The target was the XisI protein from Saprospirales.

Target sequence: MDTLKKYQDAVVDLMEHYAATPFSNSPTVEKQVIADRERNRFQVIGFGWENEDKLVHSTFLHFEIKNGKVWVQQNWTEIPVATELMNRGVAKTDIVLGFVPEYARQDTEYAVA

Starting minibinder sequence: MKEKIKLLTFVQKRDDGQYVLYFIVKGEVIPEIISEEEVKEILKELKKDENIDLTIYSDTDFEV

Predicted starting complex, target first:
Amino acid sequence: MDTLKKYQDAVVDLMEHYAATPFSNSPTVEKQVIADRERNRFQVIGFGWENEDKLVHSTFLHFEIKNGKVWVQQNWTEIPVATELMNRGVAKTDIVLGFVPEYARQDTEYAVA
Amino acid sequence: MKEKIKLLTFVQKRDDGQYVLYFIVKGEVIPEIISEEEVKEILKELKKDENIDLTIYSDTDFEV
Repeated sequence: MDTLKKYQDAVVDLMEHYAATPFSNSPTVEKQVIADRERNRFQVIGFGWENEDKLVHSTFLHFEIKNGKVWVQQNWTEIPVATELMNRGVAKTDIVLGFVPEYARQDTEYAVA
Repeated sequence: MKEKIKLLTFVQKRDDGQYVLYFIVKGEVIPEIISEEEVKEILKELKKDENIDLTIYSDTDFEV
């Protein structure tokens, strides 16, 4: 299995695992997995009416694959996504915490880019 | 010899009014979904800890 396919599968599997469990406090808000393997853009969005007055439309997970590395662009969940990616075969040196400013990434012990 | 723990924190405000506080320490990235008040309390306590070399980054106008 080539590294790109392996990393895409890891990201999609993590997102599907997250999406399989409804929001505890807002079960009418759907978790929608959006995976573009051609452009290497992956998201889970929450979409739906929480109550009569509140529409939820938010990105809860956002990953990209760039130059053989998995970029964590957003994690609004309780999941330790870096650990979960490593458990799914993504090398630590191939994970970038994209939500961290570039100058601070060297302090994270993950890849800078 | 006792060395300080290097702790990087990253604060994000969710659009539901809750916050994500990331603890980035010793190769771990741990998110917590908590209230603004709880973020301020945790960061205030961490700022006082002489054993911690704390860095705070926020993507909002968050003040501690």

All structures and effects on binding described here were computed, not measured.

The first candidate combined G27->Y and Y57->I in the binder, and computed binding fell sharply. G27, in a loop, had made backbone hydrogen bonds to target E109 and Y110, while Y57, on strand 4, had only grazed target Y103. The candidate could not be placed reliably on the target, and either replacement might have been responsible.

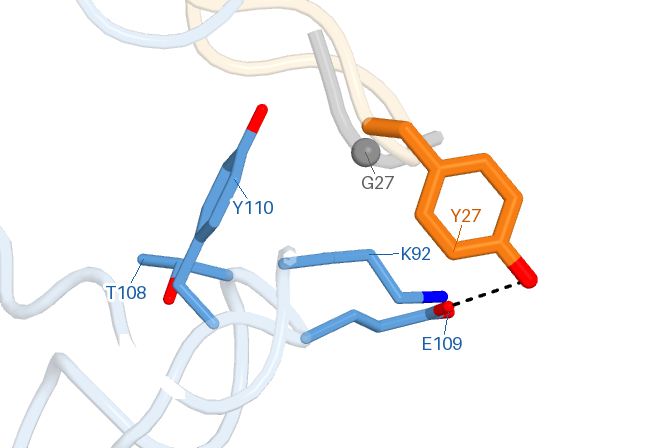
G27->Y beside target K92, T108, E109 and Y110, with the old side chain in gray, the new one in orange and target residues in blue. Only one of the repeated predictions is pictured each time, with dashes for its possible hydrogen bonds; a bond that most other predictions lack is treated as absent in the text.

I34->G, on strand 3 of the binder, was predicted to be neutral. Neither residue had a lasting contact with the target. Elsewhere, binder F10 gained packing against target P101 and binder K6 lost its salt bridge to target D107. The starting sequence remained the working design.

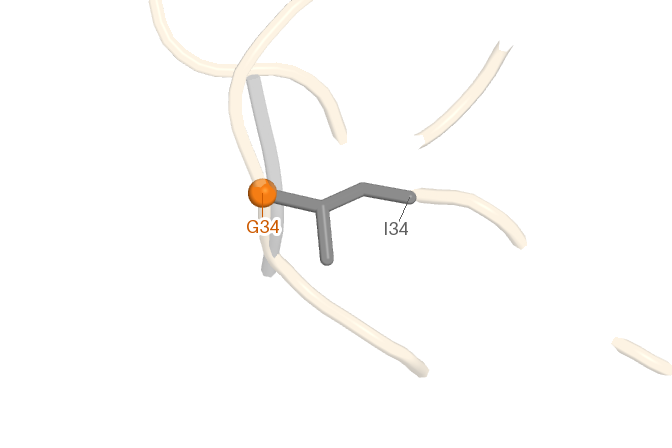
I34->G, with no target residue near enough to be drawn.

Q12->M and R14->W, both on strand 1, were together predicted to be very harmful. Binder R14 had lain against target W76 and hydrogen-bonded to its backbone, whereas Q12 had only brushed target N75, W76 and F99. No dependable complex emerged. Losing arginine's long, flexible hydrogen-bond donor was a plausible cause, although the two replacements were not separated.

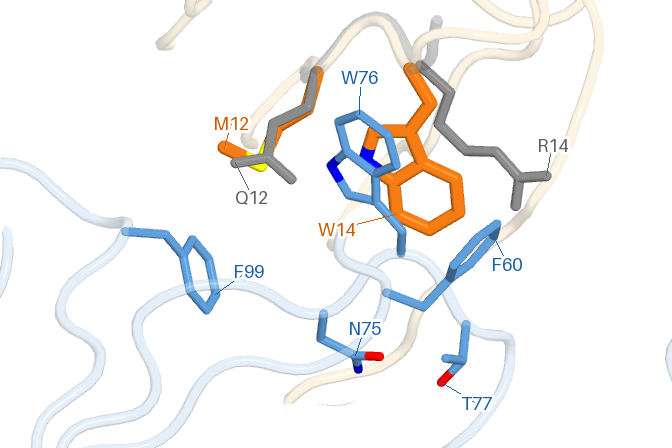
R14->W and Q12->M overlaid on the working design's pose, near target F60, N75, W76, T77 and F99.

With I33->T, computed binding went down. The strand 3 isoleucine had packed against target T77 and E78, which the smaller, more polar threonine hardly reached. Binder K6 also lost its salt bridge, and binder P31 its contact with target P80. Gains elsewhere, including a hydrogen bond from binder E28 to target T83, apparently did not compensate.

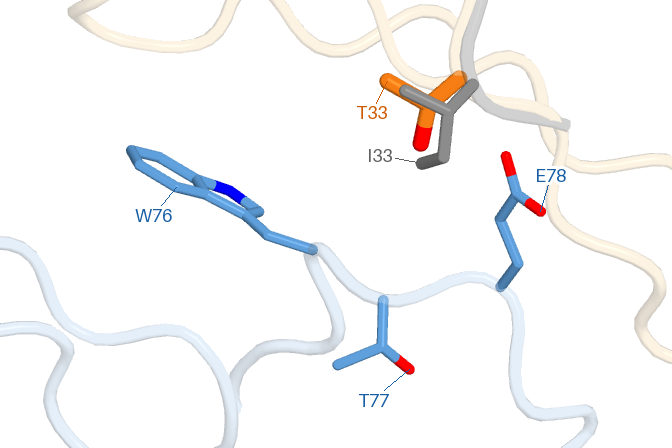
I33->T beside target W76, T77 and E78.

The next candidate paired G27->R with Y57->K and was predicted to be strongly deleterious. Long, positively charged side chains replaced the glycine bonded to target E109 and Y110 and the tyrosine near target Y103. The binding arrangement was too uncertain to show what either did.

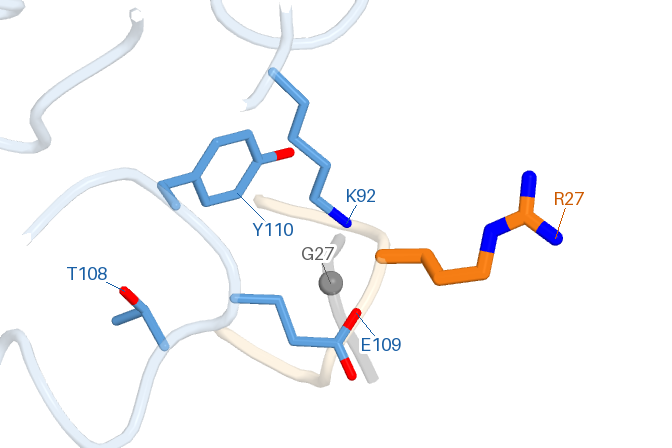
G27->R beside target K92, T108, E109 and Y110.

D16->N, in a binder loop, sent computed binding steeply down. The aspartate had made only marginal contact with target K54, and the candidate had no convincing placement. Removing a negative charge near that lysine may have cost some attraction, but the contacts did not explain so large an effect.

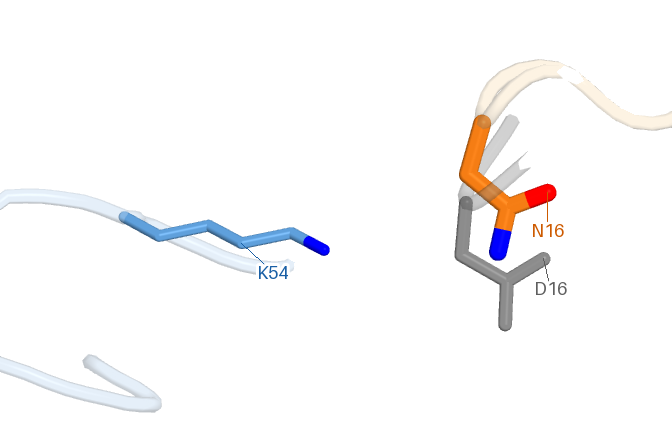
D16->N beside target K54.

G27->Y on its own was predicted to be very harmful. Again no reliable complex formed, so this replacement was enough to cause a large loss without Y57->I. Glycine permits tight turns and a close backbone approach, which the loop probably needed to reach target E109 and Y110. That reading also fitted the candidate with arginine here.

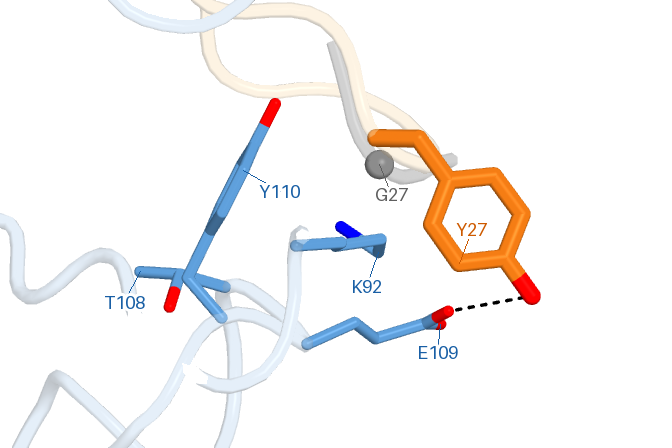
G27->Y alone, beside target K92, T108, E109 and Y110.

Computed binding dropped heavily when R14->Y was combined with V20->E. Binder R14 and V20, on strands 1 and 2, had both rested against target W76, and the candidate's position on the target was unresolved. Losing the arginine's hydrogen bond or putting a carboxylate beside the largely nonpolar indole could each have contributed.

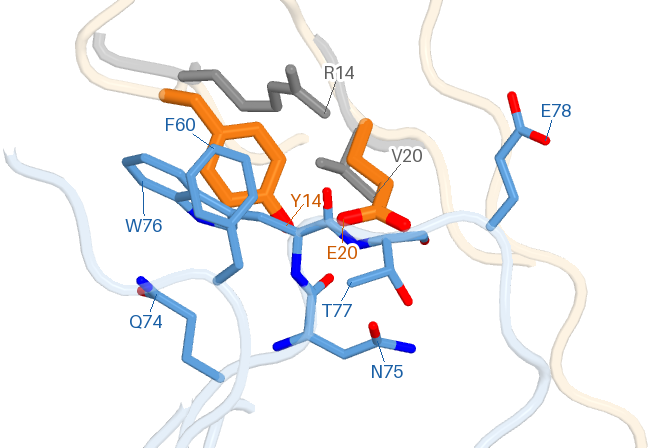
R14->Y and V20->E overlaid on the working design's pose, near target F60 and Q74 through E78.

I33->M was predicted to be harmful. Methionine kept the packing against target T77 and E78 and also reached target W76. In addition, binder Q12 gained a hydrogen bond to that tryptophan, and binder L8 met target D107. These added contacts did not explain the decline. Taken with the threonine result, it suggested a preference for a side chain both hydrophobic and branched.

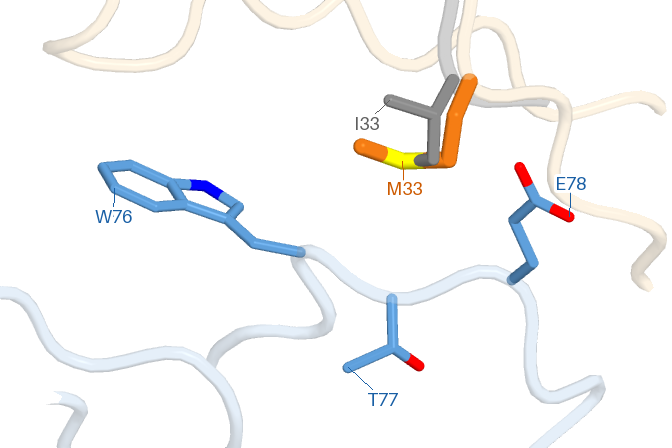
I33->M beside target W76, T77 and E78.

With F10->V and Y57->F together, computed binding went up. On strand 1, valine preserved the contact that phenylalanine had made with target F99. Binder F57 settled against target P101, Y103 and A104, where the tyrosine had only skimmed Y103, and binder L8 gained packing against target D107. Removing the hydroxyl may have let the ring sit closer to this mostly nonpolar patch, but neither replacement was tested alone. Both were carried into the new working design.

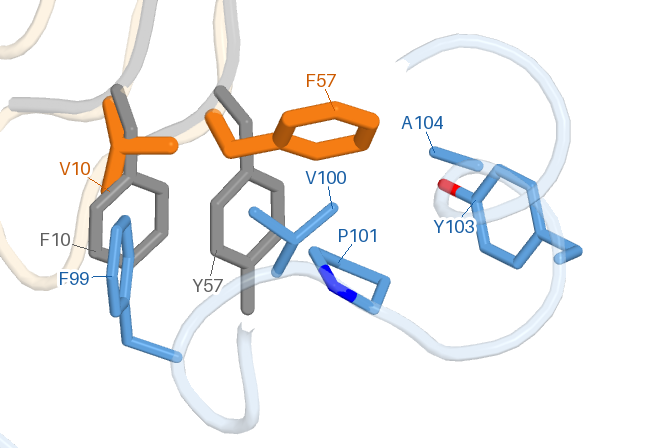
Y57->F and F10->V beside target F99, V100, P101, Y103 and A104.

V20->Q was predicted to be harmless but brought no gain, and it was not kept. Glutamine retained valine's contact with target W76, added one with target N75 and hydrogen-bonded to the backbone of target T77. The backbone of binder G27 gained a hydrogen bond to target K92, while binder P31 lost contact with target I79. That loss, or the cost of burying an amide, may have offset the new bonds.

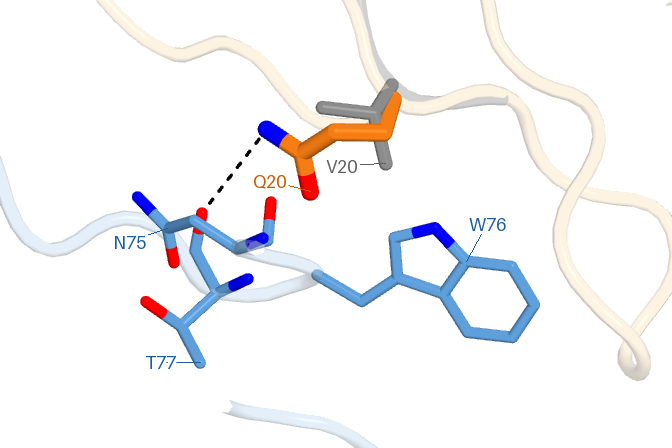
V20->Q beside target N75, W76 and T77.

L7->V left computed binding about level. Neither side chain at this strand 1 position engaged the target consistently, which probably explained the tolerance. The working design kept leucine.

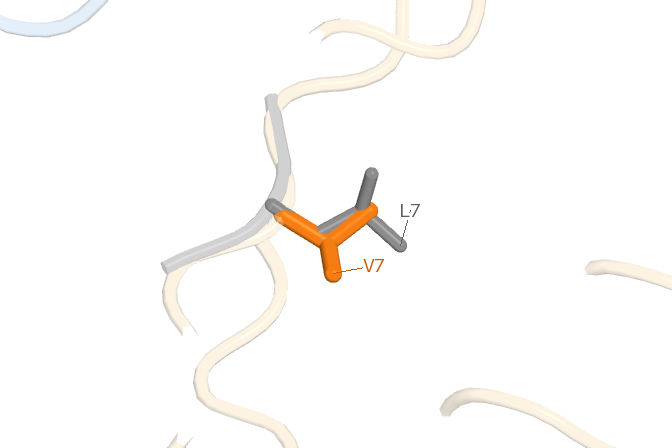
L7->V, with no target residue near enough to be drawn.

E28->R, a charge reversal on strand 3, was predicted to be neutral and was not carried forward. A glancing contact with target T83 gave way to one with target Y110, suggesting that little depended on this side chain.

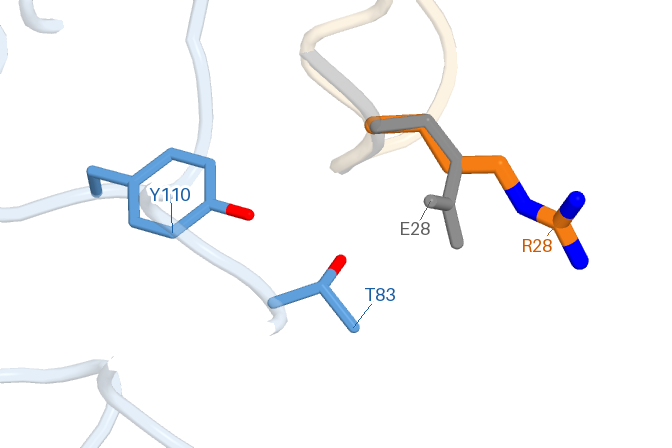
E28->R beside target T83 and Y110.

L8->Y, on strand 1, was predicted to be strongly deleterious. Leucine had packed against target D107; tyrosine kept that contact, added a hydrogen bond to the same residue and reached target A104. Binder K6, however, stopped packing against target D107. The larger ring may have crowded this edge of the interface, though the contacts did not account for the size of the drop.

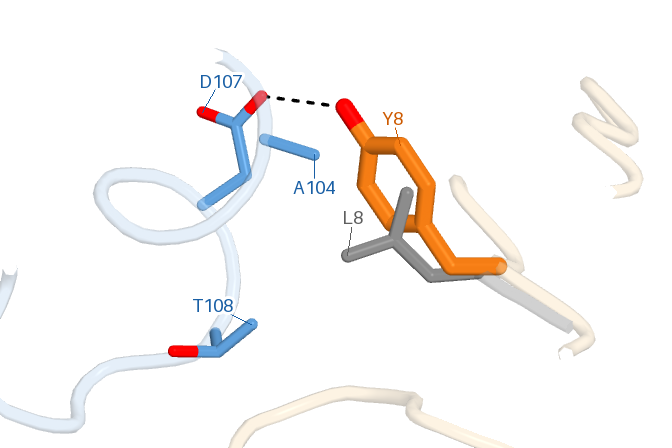
L8->Y beside target A104, D107 and T108.

After V10->P, computed binding fell far below that of the working design. Valine had sat against target F99, and the proline candidate gave no trustworthy complex. Proline lacks a backbone amide hydrogen and restricts the chain's geometry, so it probably distorted strand 1.

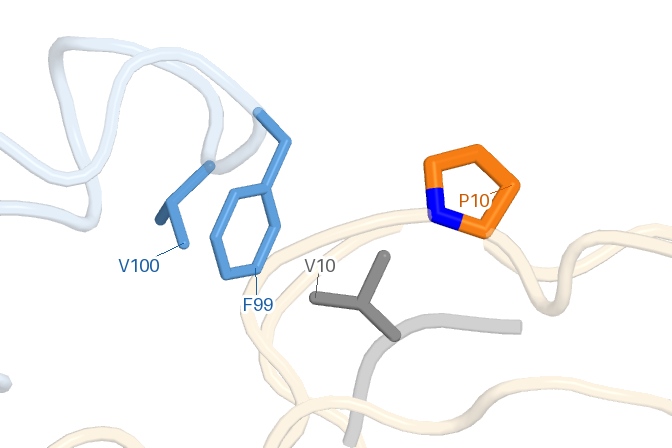
V10->P overlaid on the working design's pose, near target F99 and V100.

Y22->H, on strand 2, was predicted to be highly beneficial and joined the working design. Like tyrosine, histidine hydrogen-bonded to the backbone of target N75 and packed against target N75 and F99. The backbone of binder G27 gained a hydrogen bond to target K92, but this had also appeared with the neutral V20->Q, so the contacts alone did not explain the gain. The smaller ring may have made the same interactions with a better fit.

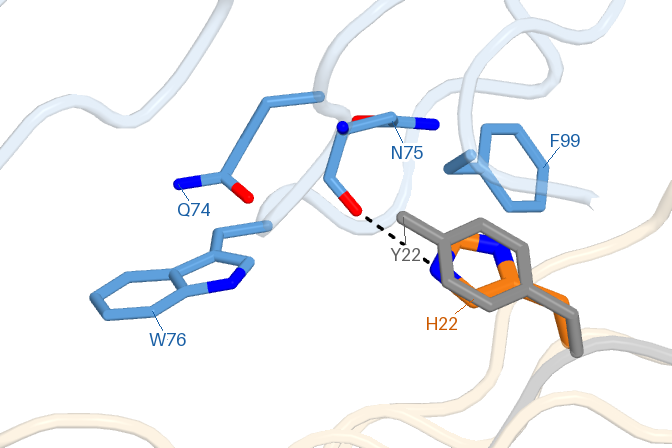
Y22->H beside target Q74, N75, W76 and F99.

The best design overall carried F10->V, Y22->H and Y57->F. Its interface was modelled with confidence, and its predicted binding was far better than that of the start.

Final sequence: MKEKIKLLTVVQKRDDGQYVLHFIVKGEVIPEIISEEEVKEILKELKKDENIDLTIFSDTDFEV

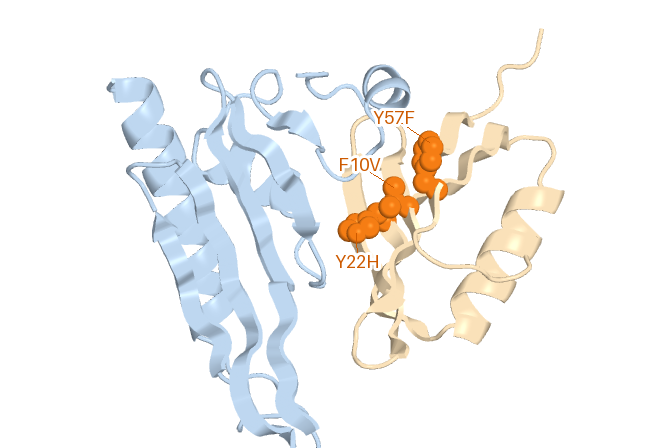
The final complex, with the target in pale blue, the binder in pale orange and the side chains that differ from the start as orange spheres.

The predictions favored a binder that surrounded target W76 with R14, D15 and V20, with the arginine bonded to the tryptophan's backbone and the aspartate to target S58; glutamine was tolerated at binder position 20. Beside target N75 and F99, they preferred a compact hydrogen-bonding ring, binder H22. As a pair, they favored nonpolar binder V10 against target F99 and binder F57 against target P101, Y103 and A104. Binder K6 and L8 supplied a salt bridge and packing at target D107, and the backbone of binder G27 bonded to target K92 and Y110. Branched, hydrophobic binder I33 suited target T77 and E78, while binder I24, V29 and P31 added nonpolar packing but were never varied.

The predictions argued against a bulky residue at binder position 27, tyrosine at 8, proline at 10, asparagine for the aspartate at 16, and threonine or methionine at 33. Aromatic residues at 14 and glutamate at 20 were also suspect, though tested only in pairs. The replacements tried at 7, 28 and 34 mattered little, and extra contacts alone were a poor guide to computed binding.